Interviewer: The target is the LPS assembly lipoprotein LptE from Thioalkalivibrio, possibly just one domain of it: MPPQMERTWLTGMNANHGFARELSGLLRAGGVTLVDSREASTAEFRVQRLTTGRRVLSVGGDARVSEYELYMVLEYEVRGRGSEWALEPVTLNITREYVHDPLLVLSQGEQEQALREAMERDLAQLVMFRLQAAR

The starting binder is a nanobody, numbered sequentially along its chain like the target: QVQLQESGGGLVQAGGSLRLSCAASGSTFSILAMGWYRQAPGKEREFVAGIASLGSTSYADSVKGRFTISRDNDTVYLQMNSLKPEDTAVYYCAADTGYESPSSGNFDYWGQGTQVTVSS

A model of the two together, with the target as the first chain:
Amino acid sequence: MPPQMERTWLTGMNANHGFARELSGLLRAGGVTLVDSREASTAEFRVQRLTTGRRVLSVGGDARVSEYELYMVLEYEVRGRGSEWALEPVTLNITREYVHDPLLVLSQGEQEQALREAMERDLAQLVMFRLQAAR
Amino acid sequence: QVQLQESGGGLVQAGGSLRLSCAASGSTFSILAMGWYRQAPGKEREFVAGIASLGSTSYADSVKGRFTISRDNDTVYLQMNSLKPEDTAVYYCAADTGYESPSSGNFDYWGQGTQVTVSS
Repeated sequence: MPPQMERTWLTGMNANHGFARELSGLLRAGGVTLVDSREASTAEFRVQRLTTGRRVLSVGGDARVSEYELYMVLEYEVRGRGSEWALEPVTLNITREYVHDPLLVLSQGEQEQALREAMERDLAQLVMFRLQAAR
Repeated sequence: QVQLQESGGGLVQAGGSLRLSCAASGSTFSILAMGWYRQAPGKEREFVAGIASLGSTSYADSVKGRFTISRDNDTVYLQMNSLKPEDTAVYYCAADTGYESPSSGNFDYWGQGTQVTVSS
């Protein structure tokens, strides 16, 4: 972890968002102290964009949706407080496809929620790969 | 305890290809998050590619479109195509157990590295 991130202020996202919780857990495990103000921080991790969505990929022979793509786009930057230290802005885009039988409506919401949670965890891990390289 | 062993490095002409492998042994748990890093002489270590524990991937901009990370069980591969002299470095494999790592870094396990040399 960059030494400048010793006390990190996370901004630009809802603290209760699944990605925010996953990233917070990984940062703490990496030895980062999370703070709740700029004044207490040595660096700011700022989320510029966090977009989650779904799009139709194909429809079945009966004209019902059969494939979806879930996607997440994250744009973030990291800057030191009171210094010129900063990491280059990063854009991460992850996607996952899934097949769903629309006649099984009850399972669609559960399947999609589980996939979103997996993607949030993966996205946080991909951020950590980049932060650990910045040492 | 996990042990990582890289292989597949070597000397190659510019425009050539290499495939690096990283075998993880000693794991009795779920598939790890794994990544490739590189360090050239006199430079800082930089991220190359990562594969998260549930399969999502990410690449450094300098290698995007040329390198592909993939996984087969406990072995992670880095396919390196269209190699450039700037890709010359020692390549390291790293693995992380996520929240199960108690150390001050998430990548608790590192390989010894494999040299990649791209001649012009």

Where does it sit?

Designer: Mainly along the target helix bearing Asp122, Gln125 and Phe129, between a strand at Ile94 and another helix at Leu26. The structures and binding outcomes are all computer predictions, judged by how a model scores the interface, and nothing is measured.

Interviewer: The first round edits the binder with p.Ala52His + p.Ser104His. What happens?

Designer: It is inferior by the score, with no reliable pose. In the parent sequence, CDR2's Ala52 nestles against target Asp122, Gln125 and Leu126, while CDR3's Ser104 grazes target Ala29 and Gly30. Histidine may crowd either spot.

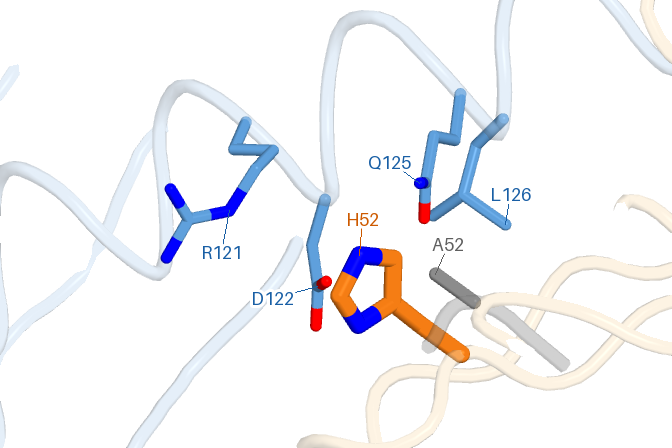
The p.Ala52His edit near target Asp122, Gln125 and Leu126, with the old side chain gray, the new one orange and target residues blue. These views use one predicted model apiece and draw its polar contacts as dashes; the text counts only contacts that most of the models share.

Interviewer: And p.Ala52Ser alone?

Designer: Also inferior. Serine adds only a hydroxyl, yet the pose becomes uncertain. I infer that this spot against the target helix has little tolerance for extra size or polarity.

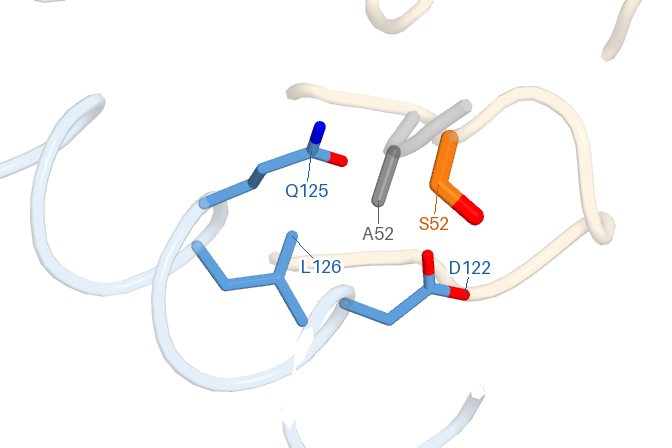
Close-up of p.Ala52Ser with target Asp122, Gln125 and Leu126.

Interviewer: What about p.Ser104Phe + p.Asn106Ile in CDR3?

Designer: The score puts it below the parent sequence. Binder Asn106 hydrogen-bonds to the backbone of target Leu26, which isoleucine's side chain cannot do. With no dependable pose, I cannot separate that from phenylalanine's bulk.

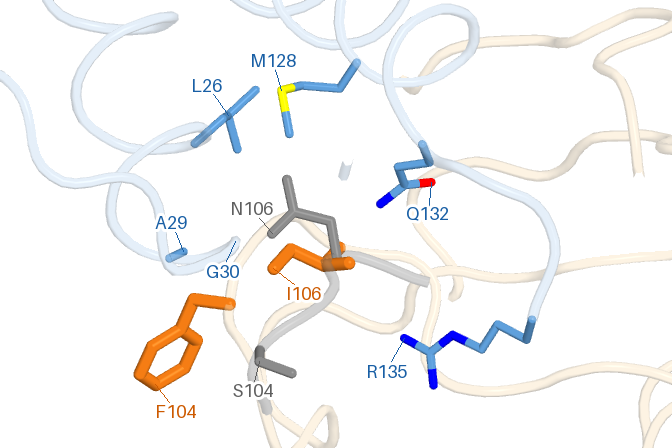
The p.Ser104Phe + p.Asn106Ile pair beside target Leu26, Ala29 and Gly30.

Interviewer: Next is p.Ser56Lys + p.Asn106Ile.

Designer: That is inferior, and its placement is unresolved. CDR2's Ser56 touches target Ile94 and hydrogen-bonds to Asp122. Lysine could pair with that acid, but might be repelled by target Arg96. The second edit may matter as much.

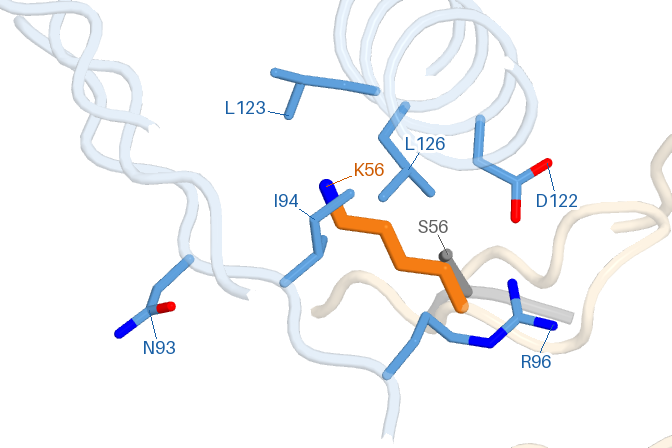
Close-up of p.Ser56Lys with target Ile94, Arg96 and Asp122.

Interviewer: How does p.Gly50Glu + p.Ile51Thr fare?

Designer: It proves inferior, without a convincing pose. Both CDR2 residues skim target Phe129, and binder Gly50 also skims target Leu126. Glutamate might bury a charge against those hydrophobic side chains, while threonine could loosen the nanobody's core.

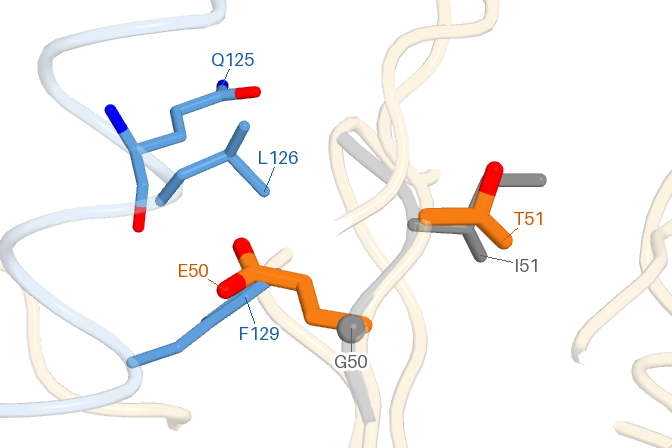
The p.Gly50Glu + p.Ile51Thr pair near target Leu126 and Phe129.

Interviewer: And p.Ala52Leu + p.Asn106Arg?

Designer: Inferior by the score, with no settled pose. Leucine keeps binder position 52 nonpolar but may be too big against the helix. Arginine also replaces the short amide that reaches target Leu26, so the cause is ambiguous.

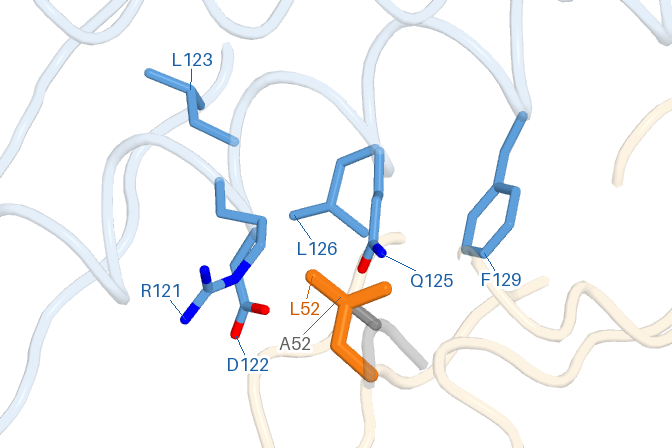
Close-up of p.Ala52Leu with target Asp122, Gln125 and Leu126.

Interviewer: What comes of p.Ser56Ile + p.Ser103Gly?

Designer: An inferior design that cannot be placed reliably. Isoleucine lacks the hydroxyl that bonds to target Asp122. CDR3's Ser103 only brushes target Ala29, though glycine could make that loop floppier.

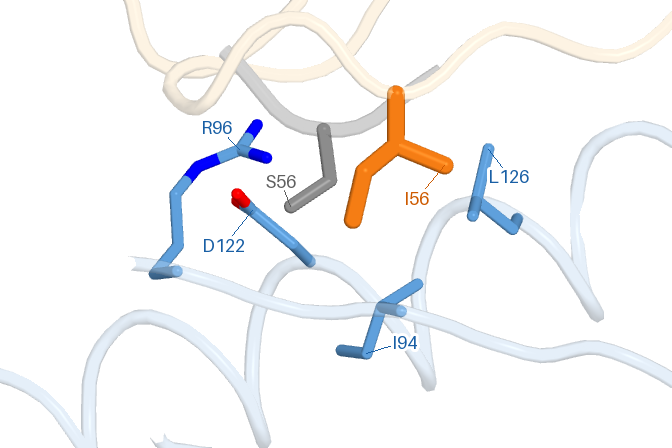
The p.Ser56Ile edit among target Ile94, Arg96 and Asp122.

Interviewer: Then p.Ser56Phe + p.Asn106Pro?

Designer: This pair is superior by the score and becomes the parent sequence. Binder Phe56 gives up serine's hydrogen bonds but spreads across target Ile94, Thr95, Arg96, Met119 and Asp122, and binder Leu54 now reaches Met119 too. Binder Pro106 trades the bond to target Leu26 for packing on Leu26, Ala29, Gly30 and Met128, plus a backbone hydrogen bond to Gln132. Broader packing plausibly outweighs the lost bonds, but neither edit can claim the credit alone.

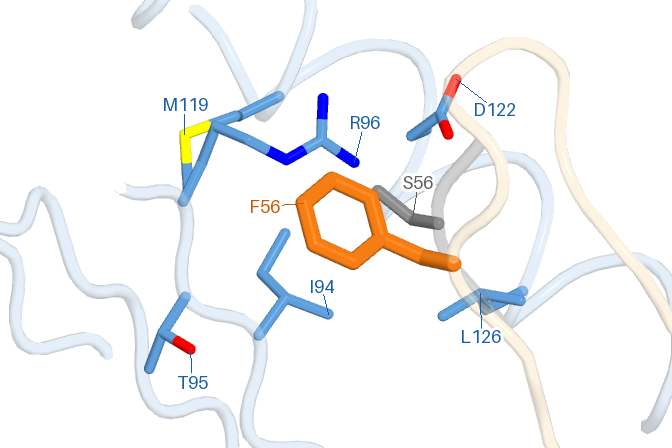
Close-up of p.Ser56Phe with target Ile94, Thr95, Arg96 and Met119.

Interviewer: From there, p.Leu54Ile + p.Pro102Ile?

Designer: Far inferior, with no trustworthy pose. CDR2's Leu54 rests on target Ala118, Met119 and Asp122, while its backbone bonds to Arg96 and Asp122. Branching nearer the backbone could disturb that fit. CDR3's Pro102 has no lasting contact, but may shape its loop.

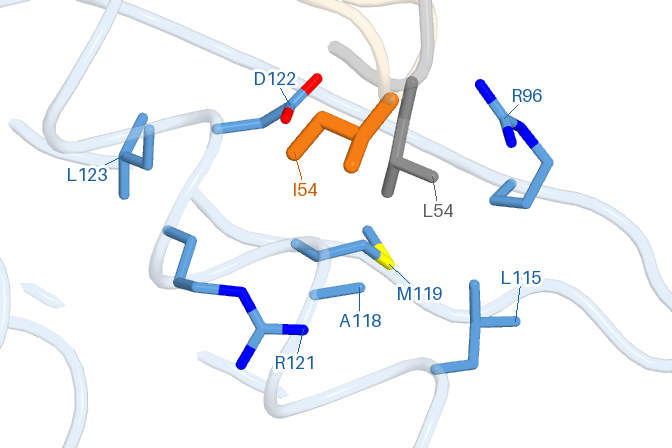
The p.Leu54Ile edit beside target Arg96, Ala118, Met119 and Asp122.

Interviewer: What does p.Ala52Tyr + p.Pro106Thr do?

Designer: It is markedly inferior, and the pose is uncertain. Tyrosine probably overfills the binder alanine's space against target Gln125 and Leu126. Threonine also removes the proline ring that lies on target Leu26 and Ala29.

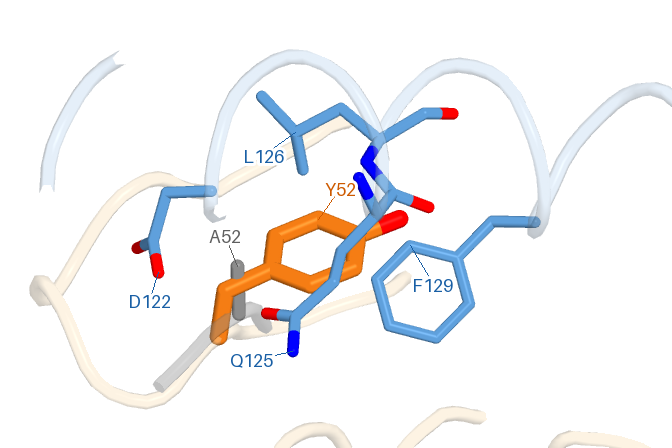
Close-up of p.Ala52Tyr with target Asp122, Gln125 and Leu126.

Interviewer: How about p.Ala33Asn + p.Leu54Glu?

Designer: The result is much inferior, with no clear placement. CDR1's Ala33 sits against target Phe129, an unpromising neighbor for a polar amide. Glutamate replaces a hydrophobic contact and may also repel target Asp122.

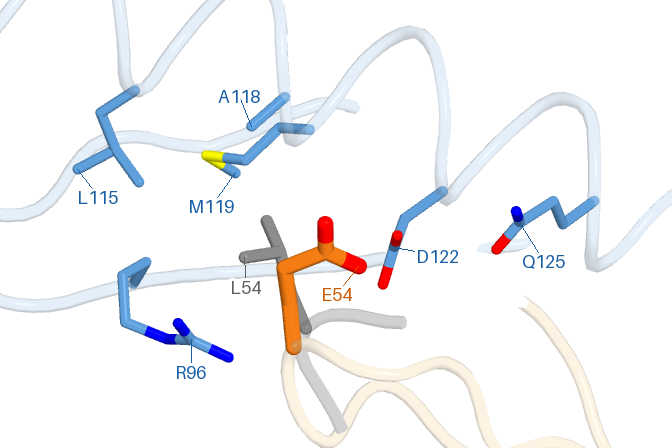
The p.Leu54Glu edit near target Ala118, Met119 and Asp122.

Interviewer: And p.Ser53Asp + p.Phe56Tyr?

Designer: Far inferior by the score. CDR2's Ser53 hydrogen-bonds to target Gln125 and, through its backbone, Asp122, so aspartate could bring like charges together. Tyrosine's hydroxyl might not fit by the target strand. No firm pose emerges to decide between them.

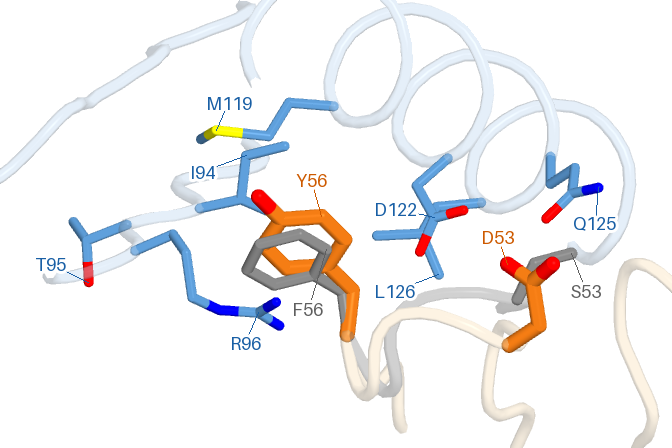
The p.Ser53Asp + p.Phe56Tyr pair with target Ile94, Arg96, Asp122 and Gln125.

Interviewer: What about p.Leu54Gln by itself?

Designer: It is inferior by a wide margin, and this edit alone leaves the pose unreliable. Glutamine is similar in size but polar, suggesting that target Ala118 and Met119 favor a hydrophobic partner.

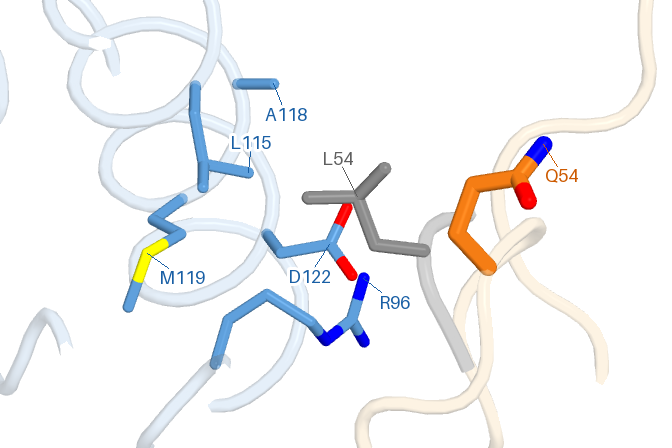
Close-up of p.Leu54Gln with target Ala118, Met119 and Asp122.

Interviewer: Next, p.Leu54Ile + p.Phe56Leu.

Designer: Again far inferior, with no stable placement. Both positions stay hydrophobic, so shape seems to matter too. Isoleucine may fit the target helix poorly, or leucine may cover less of the strand than the aromatic ring does.

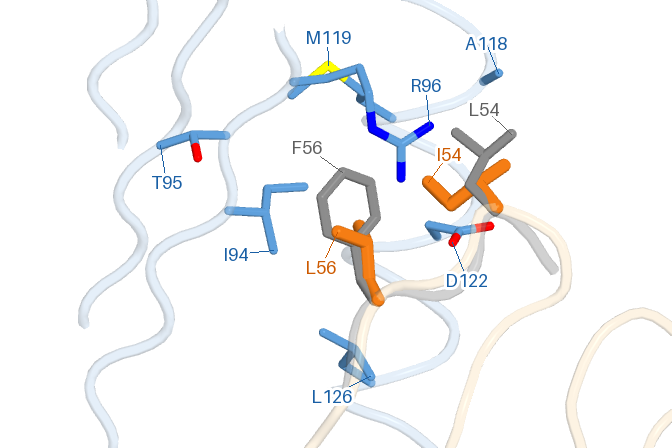
The p.Leu54Ile + p.Phe56Leu pair beside target Ile94, Arg96 and Met119.

Interviewer: How does p.Ala52Ser do on the present parent sequence?

Designer: Here it is greatly inferior, once more without a credible pose. The added packing elsewhere apparently cannot offset a hydroxyl where the binder's methyl meets target Asp122, Gln125 and Leu126.

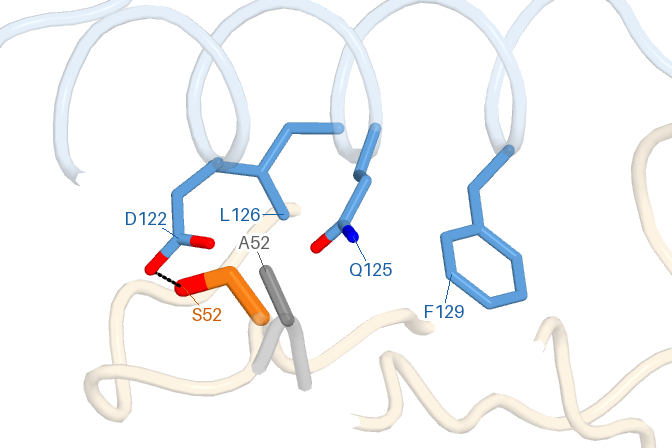
The p.Ala52Ser edit among target Asp122, Gln125, Leu126 and Phe129.

Interviewer: And p.Asp96Leu, in CDR3?

Designer: Superior by the score, so it is carried forward. The binder's aspartate has no persistent target contact, whereas leucine packs against target Met128, Phe129 and Gln132. This largely hydrophobic patch likely prefers it to a charge.

The neighbors adjust. Binder Tyr37 and Ala94 gain packing on target Phe129, and binder Leu32 on target Gln125. Binder Pro106 leaves target Met128, and binder Phe107 stops packing on target Phe129 and Gln132.

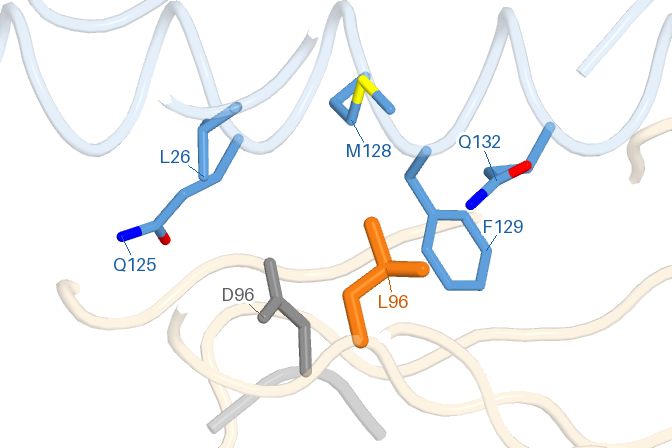
Close-up of p.Asp96Leu with target Met128, Phe129 and Gln132.

Interviewer: What of p.Leu32Val + p.Gly35Trp in CDR1?

Designer: That falls far below the parent sequence, with no dependable pose. Valine shortens the side chain touching target Gln125. Binder Gly35 grazes target Phe129, which is already well surrounded, so tryptophan may find no room.

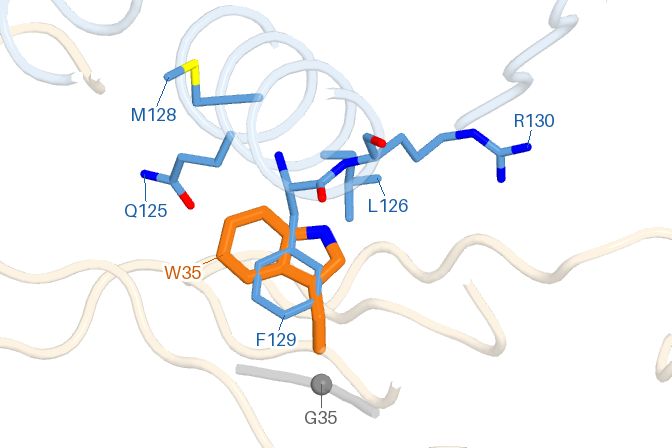
The p.Gly35Trp edit near target Leu126, Phe129 and Arg130.

Interviewer: And p.Thr57Leu + p.Asp108Met?

Designer: It is far superior by the score, and both edits are kept. CDR3's Asp108 packs only on target Gln132, while methionine also reaches Phe129, plausibly extending the hydrophobic cover. CDR2's Thr57 brushes target Leu126, and leucine adds only glancing contact with target Asn93 and Ile94. Binder Arg45 gains a hydrogen bond to the backbone of target Ala133, while binder Ser58 loses one to target Arg130. Methionine offers the more visible explanation, but neither edit is tested alone.

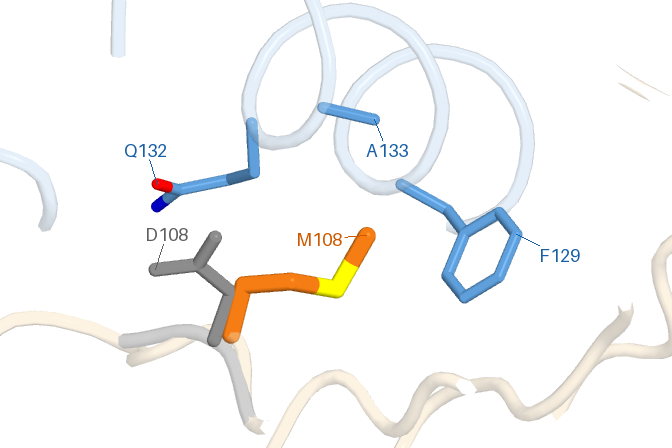
Close-up of p.Asp108Met with target Phe129, Gln132 and Ala133.

Interviewer: Which design is best overall?

Designer: The one carrying p.Ser56Phe + p.Thr57Leu + p.Asp96Leu + p.Asn106Pro + p.Asp108Met. It is far superior to the start by the score, with a confidently predicted interface: QVQLQESGGGLVQAGGSLRLSCAASGSTFSILAMGWYRQAPGKEREFVAGIASLGFLSYADSVKGRFTISRDNDTVYLQMNSLKPEDTAVYYCAALTGYESPSSGPFMYWGQGTQVTVSS

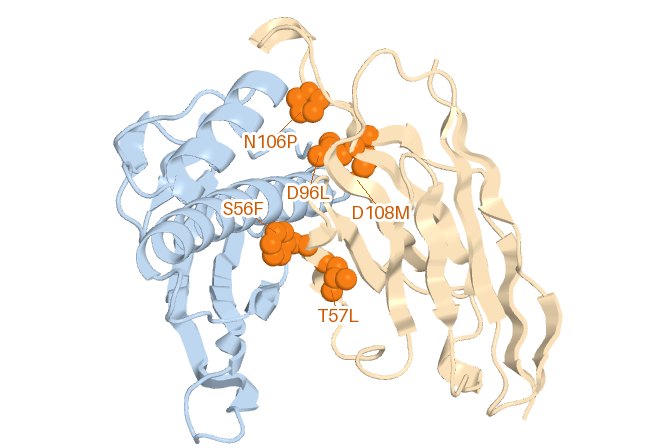
The whole final complex, target pale blue and binder pale orange, with side chains that differ from the start as orange spheres.

Interviewer: So what does this target want from a binder?

Designer: The predictions favor hydrophobic cover around target Phe129, supplied by binder Ala33, Tyr37, Phe47, Ala94, Leu96 and Met108. Around target Asp122 and Gln125, they favor a closely fitted CDR2: small, nonpolar Ala52, hydrogen-bonding Ser53, hydrophobic Leu54, and backbone bonds from Ser53 through Phe56.

Binder Phe56 spanning the target's strand and helix, and binder Pro106 against target Ala29, are favored as a pair. At the edge, binder Glu44 forms a predicted salt bridge with target Arg135.

The predictions most clearly argue against serine at binder position 52, glutamine at 54 and keeping aspartate at 96. Paired edits also caution against bulk at binder positions 35 and 52, new acids in CDR2, and even close substitutes for binder Leu54 or Phe56.